# Recognition of YoeB by a helical minibinder

The target is the putative mRNA interferase YoeB from Ferruginivarius sediminum.

Target sequence: MRRVEFSSVARRQLARVAKKRPELLSAVFESVADLRLDPFGGLNKPEPLRGSYQGYWSIRLNKKDRLVYTVADDSILVYSVEGHYNDH

Starting binder sequence: QALESLEDELVDLFDKIFQVDDADEFKELLVEFFKILFRFFVRRYLKEAAKARRRRGEDEEEGEEDEAAALFARFFKLMMKLYQRFVRELQ

Predicted complex (target, then binder):
């Protein structure tokens, strides 16, 4: 399994989410656990991003929120866990 | 020794949980995670009880307790599921 790291942006978002949106926090937890097993497929249905976000992947957490990440050989970097990127 | 918010402590453990490869280490982090969640739940409960007491014993704050309890239960279930996954993969 790959290790998961969170960006400083993602960590600040997680702190806010824990305080105000606990259902989203649980969705992030579950999605990240699944990413460790398969970051490119499976139930998460991840999509590669384009344009200024090329090299990133996205998972839909709900209607408005996405989890954005990159994949390295031994790790996954979660860039953000809240909000929706504009370069879709 | 600076004190961090409970939210920051929760995020720190959240981050660490996804970096371990060992089932025993993961189990130890789960215990710490539940301790922080319990403090989070108690803090919300006491805050809402004090607020209600100042407003002359209004009884409508039951919903806030339910949300904190639901968060606690949801994370307990997810952590047990993840632990079982670790044990299976380490066989």
């Amino acid at each position: 399994m790959r290790r998961v790291e969170f960006s400083s942006v993602a960590r600040r978002q997680l702190a806010r989410v824990a305080k105000k949106r606990p259902e989203l926090l649980s969705a992030v937890f579950e999605s990240v656990a699944d990413l460790r097993l398969d970051p490119f497929g499976g139930l998460n249905k991840p999509e590669p991003l384009r344009g200024s976000y090329q090299g990133y992947w996205s998972i839909r957490l709900n209607k408005k929120d996405r989890l954005v990440y990159t994949v390295a050989d031994d790790s996954i970097l979660v860039y953000s866990v809240e909000g929706h990127y504009n370069d879709h | 020794q600076a004190l961090e918010s409970l939210e920051d402590e929760l995020v720190d453990l959240f981050d660490k949980i996804f970096q371990v490869d060992d089932a025993d280490e993961f189990k130890e982090l789960l215990v710490e995670f539940f301790k922080i969640l319990f403090r989070f739940f108690v803090r919300r409960y006491l805050k809402e009880a004090a607020k209600a007491r100042r407003r002359r014993g209004e009884d409508e704050e039951e919903g806030e307790e339910d949300e904190a309890a639901a968060l606690f239960a949801r994370f307990f279930k997810l952590m047990m599921k993840l632990y079982q996954r670790f044990v299976r993969e380490l066989q």

Nothing here rests on a binding measurement; every structure and outcome is a computed prediction.

## The rim and the hydrophobic center

The first variant is Gln19Val/Phe40Ser/Met79Trp. Binder Gln19 grazes target Arg3, Val4 and Glu5, Phe40 rests on target Ala18, and Met79 on target Phe29. Predicted affinity falls sharply, and no reliable complex emerges. Lost packing at position 40 or crowding by tryptophan could contribute, but the substitutions cannot be separated. The starting design remains the running best.

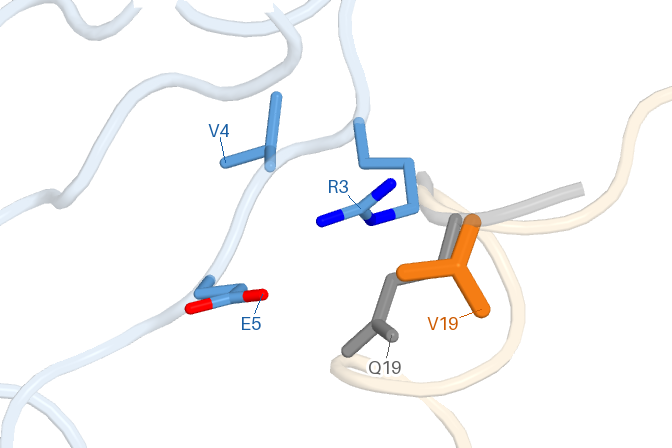
Gln19Val beside target Arg3, Val4 and Glu5, with the old side chain gray, the new one orange and target residues blue. Throughout, dashed lines are the polar contacts of just the one model drawn; the text counts only contacts that most of the models share.

Glu89Gly removes a side chain in the binder's third helix that lies against target Met1. Predicted binding is essentially unchanged, and the substitution is not kept. Glycine only skims target Met1 and Leu37, while binder Leu90 takes up the Met1 contact, which may compensate.

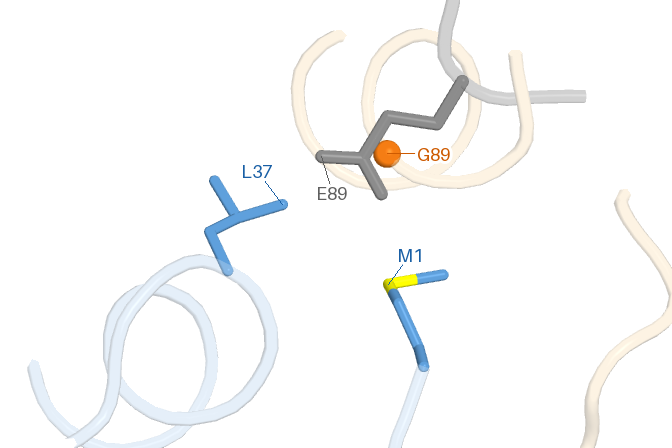
Glu89Gly near target Met1 and Leu37, with the earlier binder superimposed on the new pose.

In Phe14Ile/Leu71Glu/Leu78Ile, binder Phe14 starts among target Phe6, Leu14, Leu25, Val28 and Phe29. Binder Leu71 touches target Pro22, and Leu78 meets target Ser26, Phe29 and Glu30. Predicted binding is again about unchanged, and the running best stands. Ile14 retains target Phe6, Leu14 and Phe29, Ile78 retains target Ser26, and Glu71 hardly reaches the target. A new salt bridge from binder Glu7 to target Lys19 may offset the thinner packing.

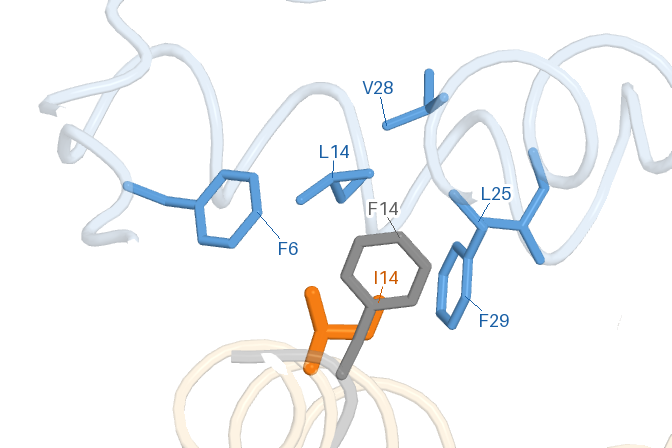
Phe14Ile among target Phe6, Leu14, Leu25, Val28 and Phe29.

Asp8Gln/Arg44His alters two binder residues that brush target Ala15 and Lys19, respectively. This variant is a poorer predicted binder. Neither new side chain holds a steady contact, and binder Val11, Phe14 and Met79 lose their respective contacts with target Ala15, Val28 and Phe29. The cost may therefore be indirect, arising from looser seating of the helices.

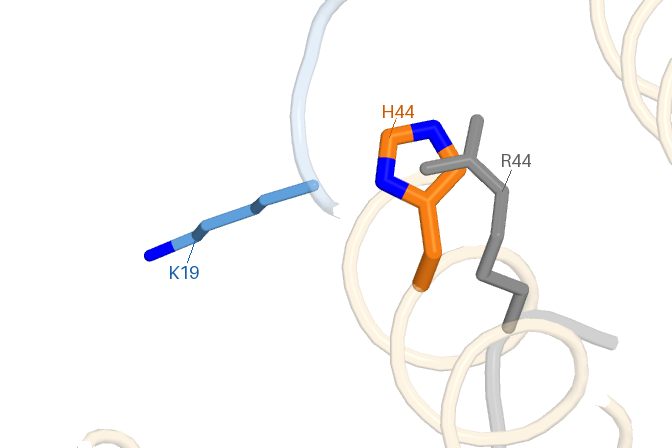
Arg44His beside target Lys19.

Phe18Gln/Arg85Gln changes the first and third helices. Binder Phe18 nestles among target Val4, Phe6, Phe29, Val32, Ala33 and Arg36, with a backbone-to-backbone hydrogen bond to Val4. Binder Arg85 forms a salt bridge with target Asp34 and leans on target Leu37. The predicted effect is strongly negative, leaving no dependable binding geometry. Giving up an aromatic anchor and a charge pair together is a plausible cause.

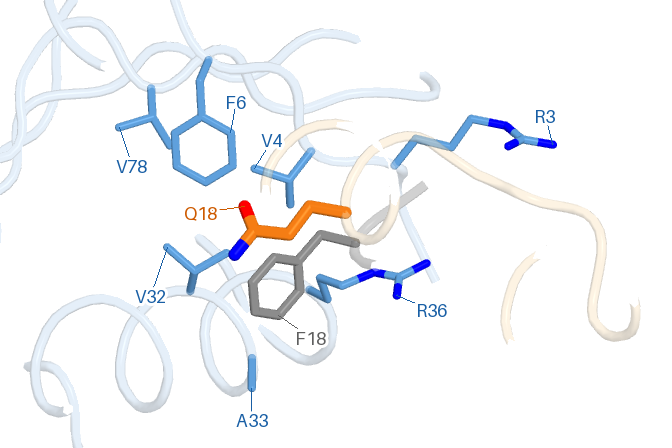
Phe18Gln, superimposed on the earlier pose, near target Val4, Phe6, Val32, Ala33 and Arg36.

In Phe40Val/Arg44His/Glu89Pro, the original residues respectively cover target Ala18, graze target Lys19 and touch target Met1. The combination is predicted to boost binding and becomes the running best. Val40 and His44 make only glancing contacts, and Pro89 has no steady one. Elsewhere, binder Leu30 gains target Phe29, and binder Lys81 and Leu82 settle against target Glu30, although some packing on target Phe6, Pro22 and Leu25 is lost. The new side chains' own contacts do not explain the gain, which may reflect a readjustment of the helical bundle.

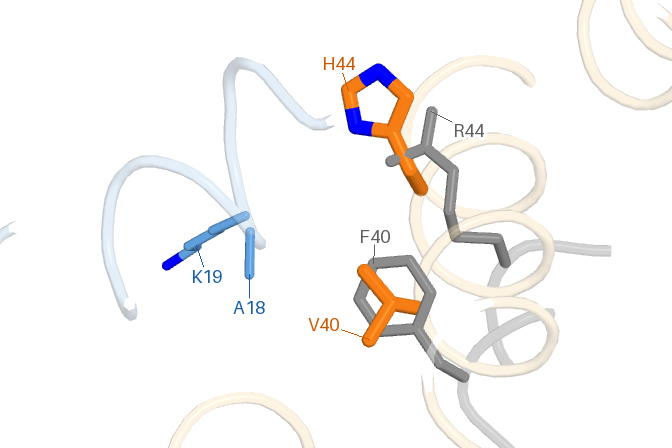
Phe40Val and Arg44His near target Ala18 and Lys19.

## Aromatic contacts and flanking charges

Leu82Met/Phe86Tyr is made on this new background, where binder Leu82 touches target Glu30 and Phe86 touches target Phe29 and Ala33. Predicted binding is reduced. Met82 moves onto target Phe29, and Tyr86 adds target Glu30 to the ring's contacts. Binder Phe33 and Leu10, however, part from target Phe29 and Leu25, respectively, suggesting that the local gains displace useful packing elsewhere.

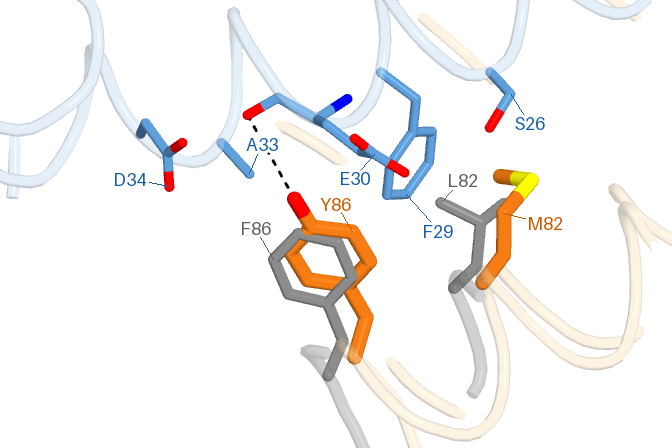
Leu82Met and Phe86Tyr with target Ser26, Phe29, Glu30, Ala33 and Asp34.

Glu7Arg/Asp12Glu/Asp21Leu replaces three acidic binder residues. Glu7 lies along target Ala15 and Lys19, Asp12 pairs with target Arg11, and the loop residue Asp21 pairs with target Arg36. Predicted affinity falls steeply, and the binder cannot be placed with confidence. The loss of negative charge probably suits this basic surface poorly.

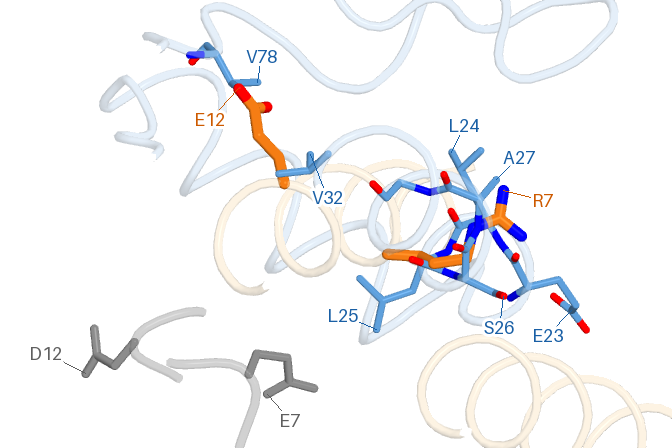
Glu7Arg and Asp12Glu, superimposed on the earlier pose, with target residues including Glu23, Leu25, Ser26 and Val28.

Phe18Leu/Gln19Tyr/Arg85Asn alters the ring seated between target Val4 and Arg36, its neighbor resting on target Arg3, and the partner of target Asp34. The result is a far poorer predicted binder, without a well-defined complex. Leucine may underfill the ring's site, and asparagine cannot form a salt bridge, but the share of each substitution is unknown.

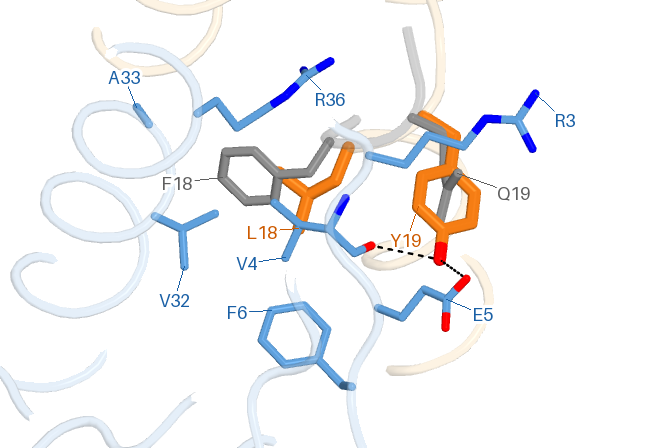
Phe18Leu and Gln19Tyr near target Arg3, Val4, Phe6, Val32 and Arg36.

Glu7Gln/Val11Ile/Phe18Gln changes the same ring along with binder Glu7, which touches target Ala15 and Lys19, and binder Val11, which touches target Arg11 and Ala15. The predicted effect is negative, though a complex still forms. Gln7 hydrogen-bonds to the backbone of target Arg11, and Ile11 meets target Phe6, Arg11 and Leu14. Gln18 keeps target Val4 and Arg36 and bonds to the backbone of target Val32, but covers less nonpolar surface. This may explain the decline, together with lost salt bridges from binder Asp15 and Asp21 to target Arg11 and Arg36.

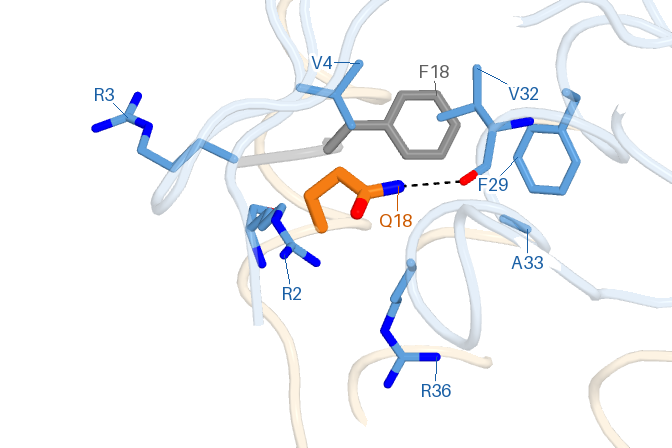
Phe18Gln among target Val4, Phe29, Val32, Ala33 and Arg36.

In Glu7Lys/Arg74Asn/Arg85Phe, binder Glu7 starts beside target Ala15 and Lys19, while the arginines pair with target Glu23 and Asp34, respectively. Predicted binding is greatly reduced, and no credible arrangement results. A likely reason is that both salt bridges are removed while a positive charge is introduced near target Lys19.

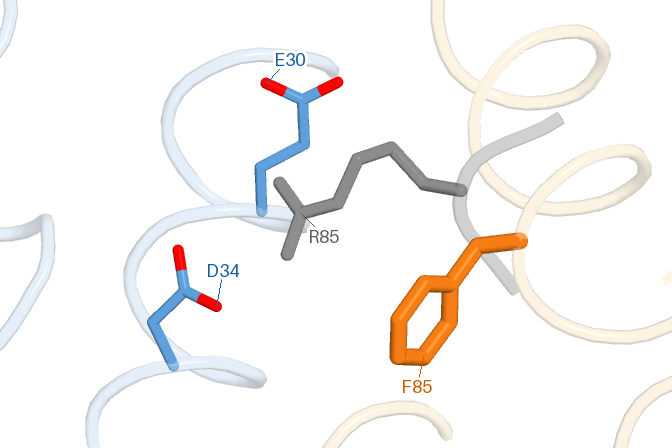
Arg85Phe, superimposed on the earlier pose, near target Glu30 and Asp34.

Phe14Lys/Arg74Leu/Arg85Trp replaces the same two arginines and the binder ring that contacts target Phe6, Leu14 and Phe29. It is predicted to diminish binding severely, with the binder's position left uncertain. Burying a lysine among nonpolar groups probably adds to the cost of the missing charge pairs.

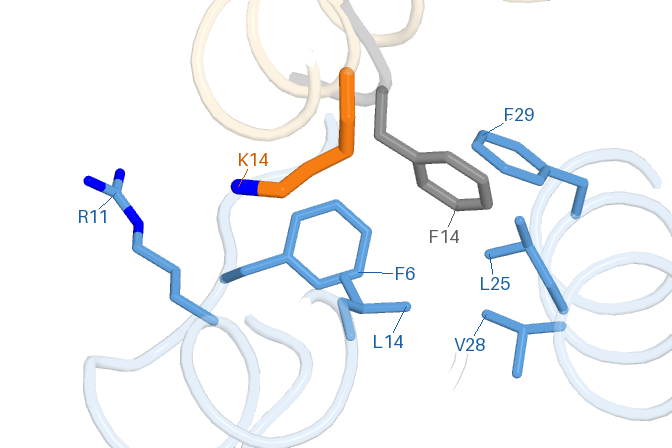
Phe14Lys with target Phe6, Arg11, Leu14, Leu25, Val28 and Phe29.

Val11Trp/Leu78Phe enlarges two binder side chains, the first touching target Arg11 and Ala15 and the second target Ser26. Predicted affinity falls. Trp11 reaches target Phe6, Arg11 and Leu14, and Phe78 adds target Pro22, but binder Glu7, Leu10 and Phe41 lose target Ala15, Leu25 and Pro22, respectively. The larger rings may prop neighboring surfaces apart.

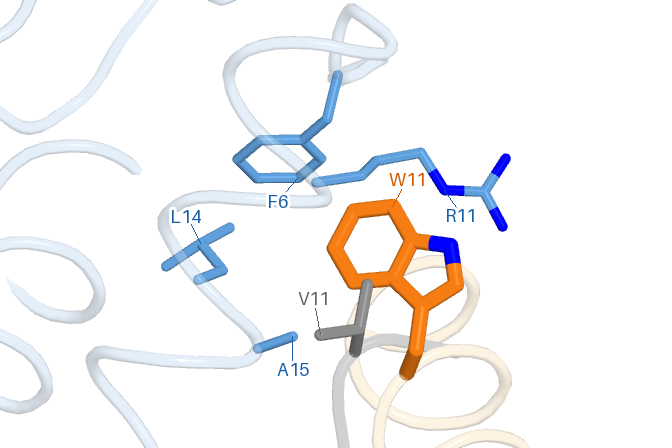
Val11Trp beside target Phe6, Arg11, Leu14 and Ala15.

## Salt bridges of the loop and third helix

Asp21Arg reverses the charge of the binder loop residue paired with target Arg36. Predicted binding is reduced. The salt bridge disappears, and Arg21 sits close to the similarly charged target Arg3. Because this substitution comes alone, it supports the inference that this basic patch prefers an acidic partner.

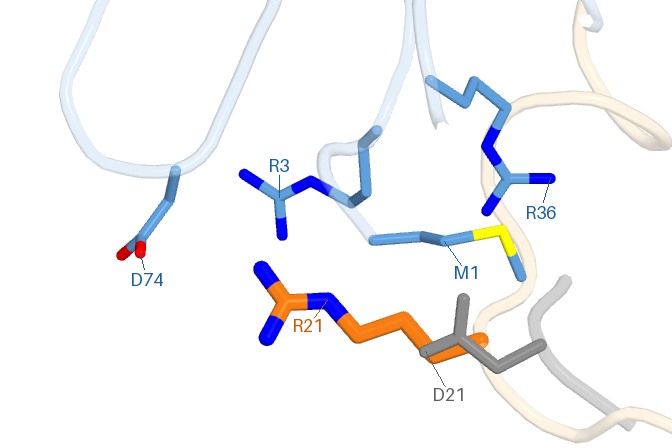
Asp21Arg with target Met1, Arg3, Arg36 and Asp74.

Arg85Lys keeps the charge of the binder residue paired with target Asp34 but changes its shape. Predicted affinity rises, making this the running best. Lys85 retains that bridge, lies against target Glu30 and pairs with it too, while binder Lys81 gives up its packing there. Lysine appears better placed to serve both carboxylates, which sit one helical turn apart.

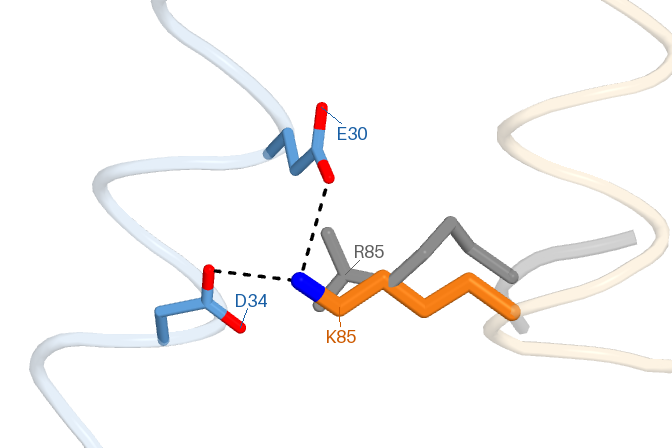
Arg85Lys beside target Glu30 and Asp34.

Glu7Lys/Asp21Ala/Lys81Glu follows, with Lys85 in place. Binder Glu7 touches target Ala15, Asp21 pairs with target Arg36, and Lys81 pairs with target Glu30. The predicted effect is strongly negative, and no trustworthy complex is obtained. Charge mismatch is a reasonable explanation, since Lys7 would face a basic region, Glu81 would face an acidic one, and Ala21 cannot form a bridge.

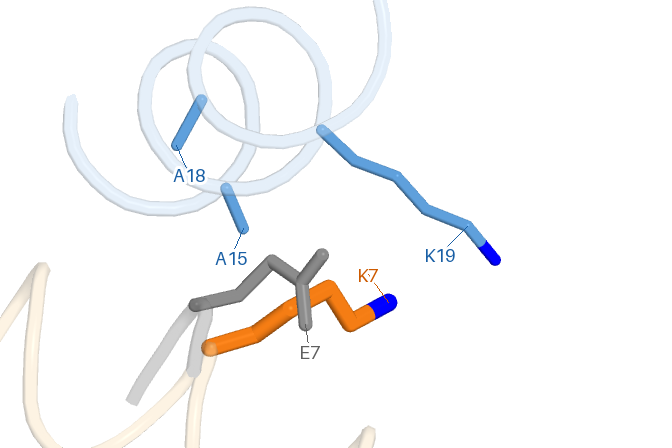
Glu7Lys near target Ala15, Ala18 and Lys19.

## The face of the first helix

In Leu10Phe/Gln19Ser, binder Leu10 initially rests on target Leu25, while Gln19 lies against target Arg3 and hydrogen-bonds to the backbone of target Val4. The variant is a much poorer predicted binder. Phe10 adds target Ala18, but Ser19 scarcely reaches the target, and binder Val40, Phe41 and His44 lose contacts around target Pro22 and Glu23. Serine may be too short for the hydrogen bond, and the new ring may displace the second helix.

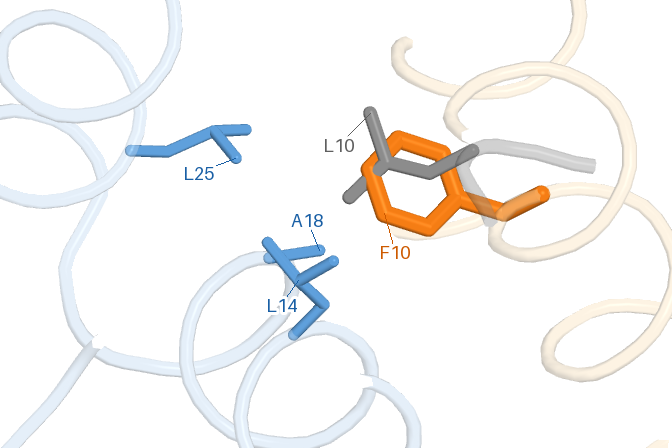
Leu10Phe among target Leu14, Ala18 and Leu25.

Glu7Ile/Asp15Glu changes one binder residue touching target Ala15 and another paired with target Arg11. Predicted binding is improved, and both substitutions are kept. The binder shifts, with Ile7 spreading over target Leu14, Ala15 and Ala18. Glu15 preserves the salt bridge, lies against target Glu5 and Phe6, and hydrogen-bonds to the latter's backbone. Binder Leu3 and Asp8 also gain contacts, while binder Leu10, Phe14 and Ile17 lose some. Better nonpolar coverage and glutamate's longer reach could both contribute.

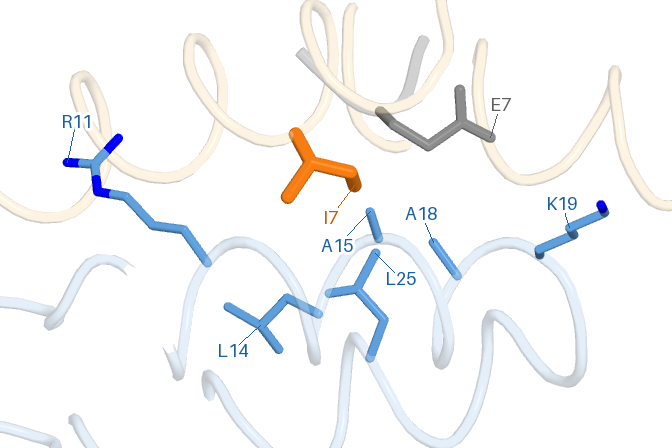
Glu7Ile with target Arg11, Leu14, Ala15, Ala18, Lys19 and Leu25.

## The interface as a whole

The best design overall carries Glu7Ile/Asp15Glu/Phe40Val/Arg44His/Arg85Lys/Glu89Pro. It is a far better predicted binder than the starting design, and its interface is modelled with confidence.

Final binder sequence: QALESLIDELVDLFEKIFQVDDADEFKELLVEFFKILFRVFVRHYLKEAAKARRRRGEDEEEGEEDEAAALFARFFKLMMKLYQKFVRPLQ

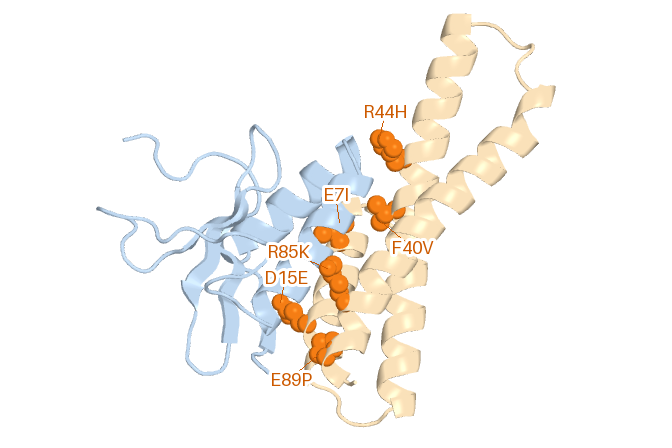
The final complex, with the target pale blue, the binder pale orange and side chains that differ from the start as orange spheres.

The predictions favor a nonpolar stripe along the binder's first helix. Ile7 covers target Leu14, Ala15 and Ala18, and Phe18 sits against target Val4, Ala33 and Arg36. Between them, binder Leu10, Val11 and Phe14 join binder Phe33 and Leu82 around target Phe29. Position 14 tolerates isoleucine in one combination, whereas every variant replacing Phe18 or Gln19 fares worse, always alongside other substitutions.

Around this stripe, the predictions favor complementary charges. Acidic binder residues at positions 8, 12 and 15 surround target Arg11, while binder Arg74, Lys81 and Lys85 meet target Glu23, Glu30 and Asp34. Single substitutions support lysine over arginine at position 85 and aspartate over arginine at position 21, although the loop's salt bridge is not among the final contacts. At the rim, binder Val40, His44 and Pro89 are supported only as a group.

The changes to avoid, on these predictions, are positive charge at binder positions 7, 14 or 21, loss of positive charge at 74, 81 or 85, and bulky aromatic side chains at 10, 11, 78 or 79. Most of these cautions come from combined substitutions, so they describe a pattern more firmly than a rule for any one position: closely fitted nonpolar side chains in the center, with matching charges on either side.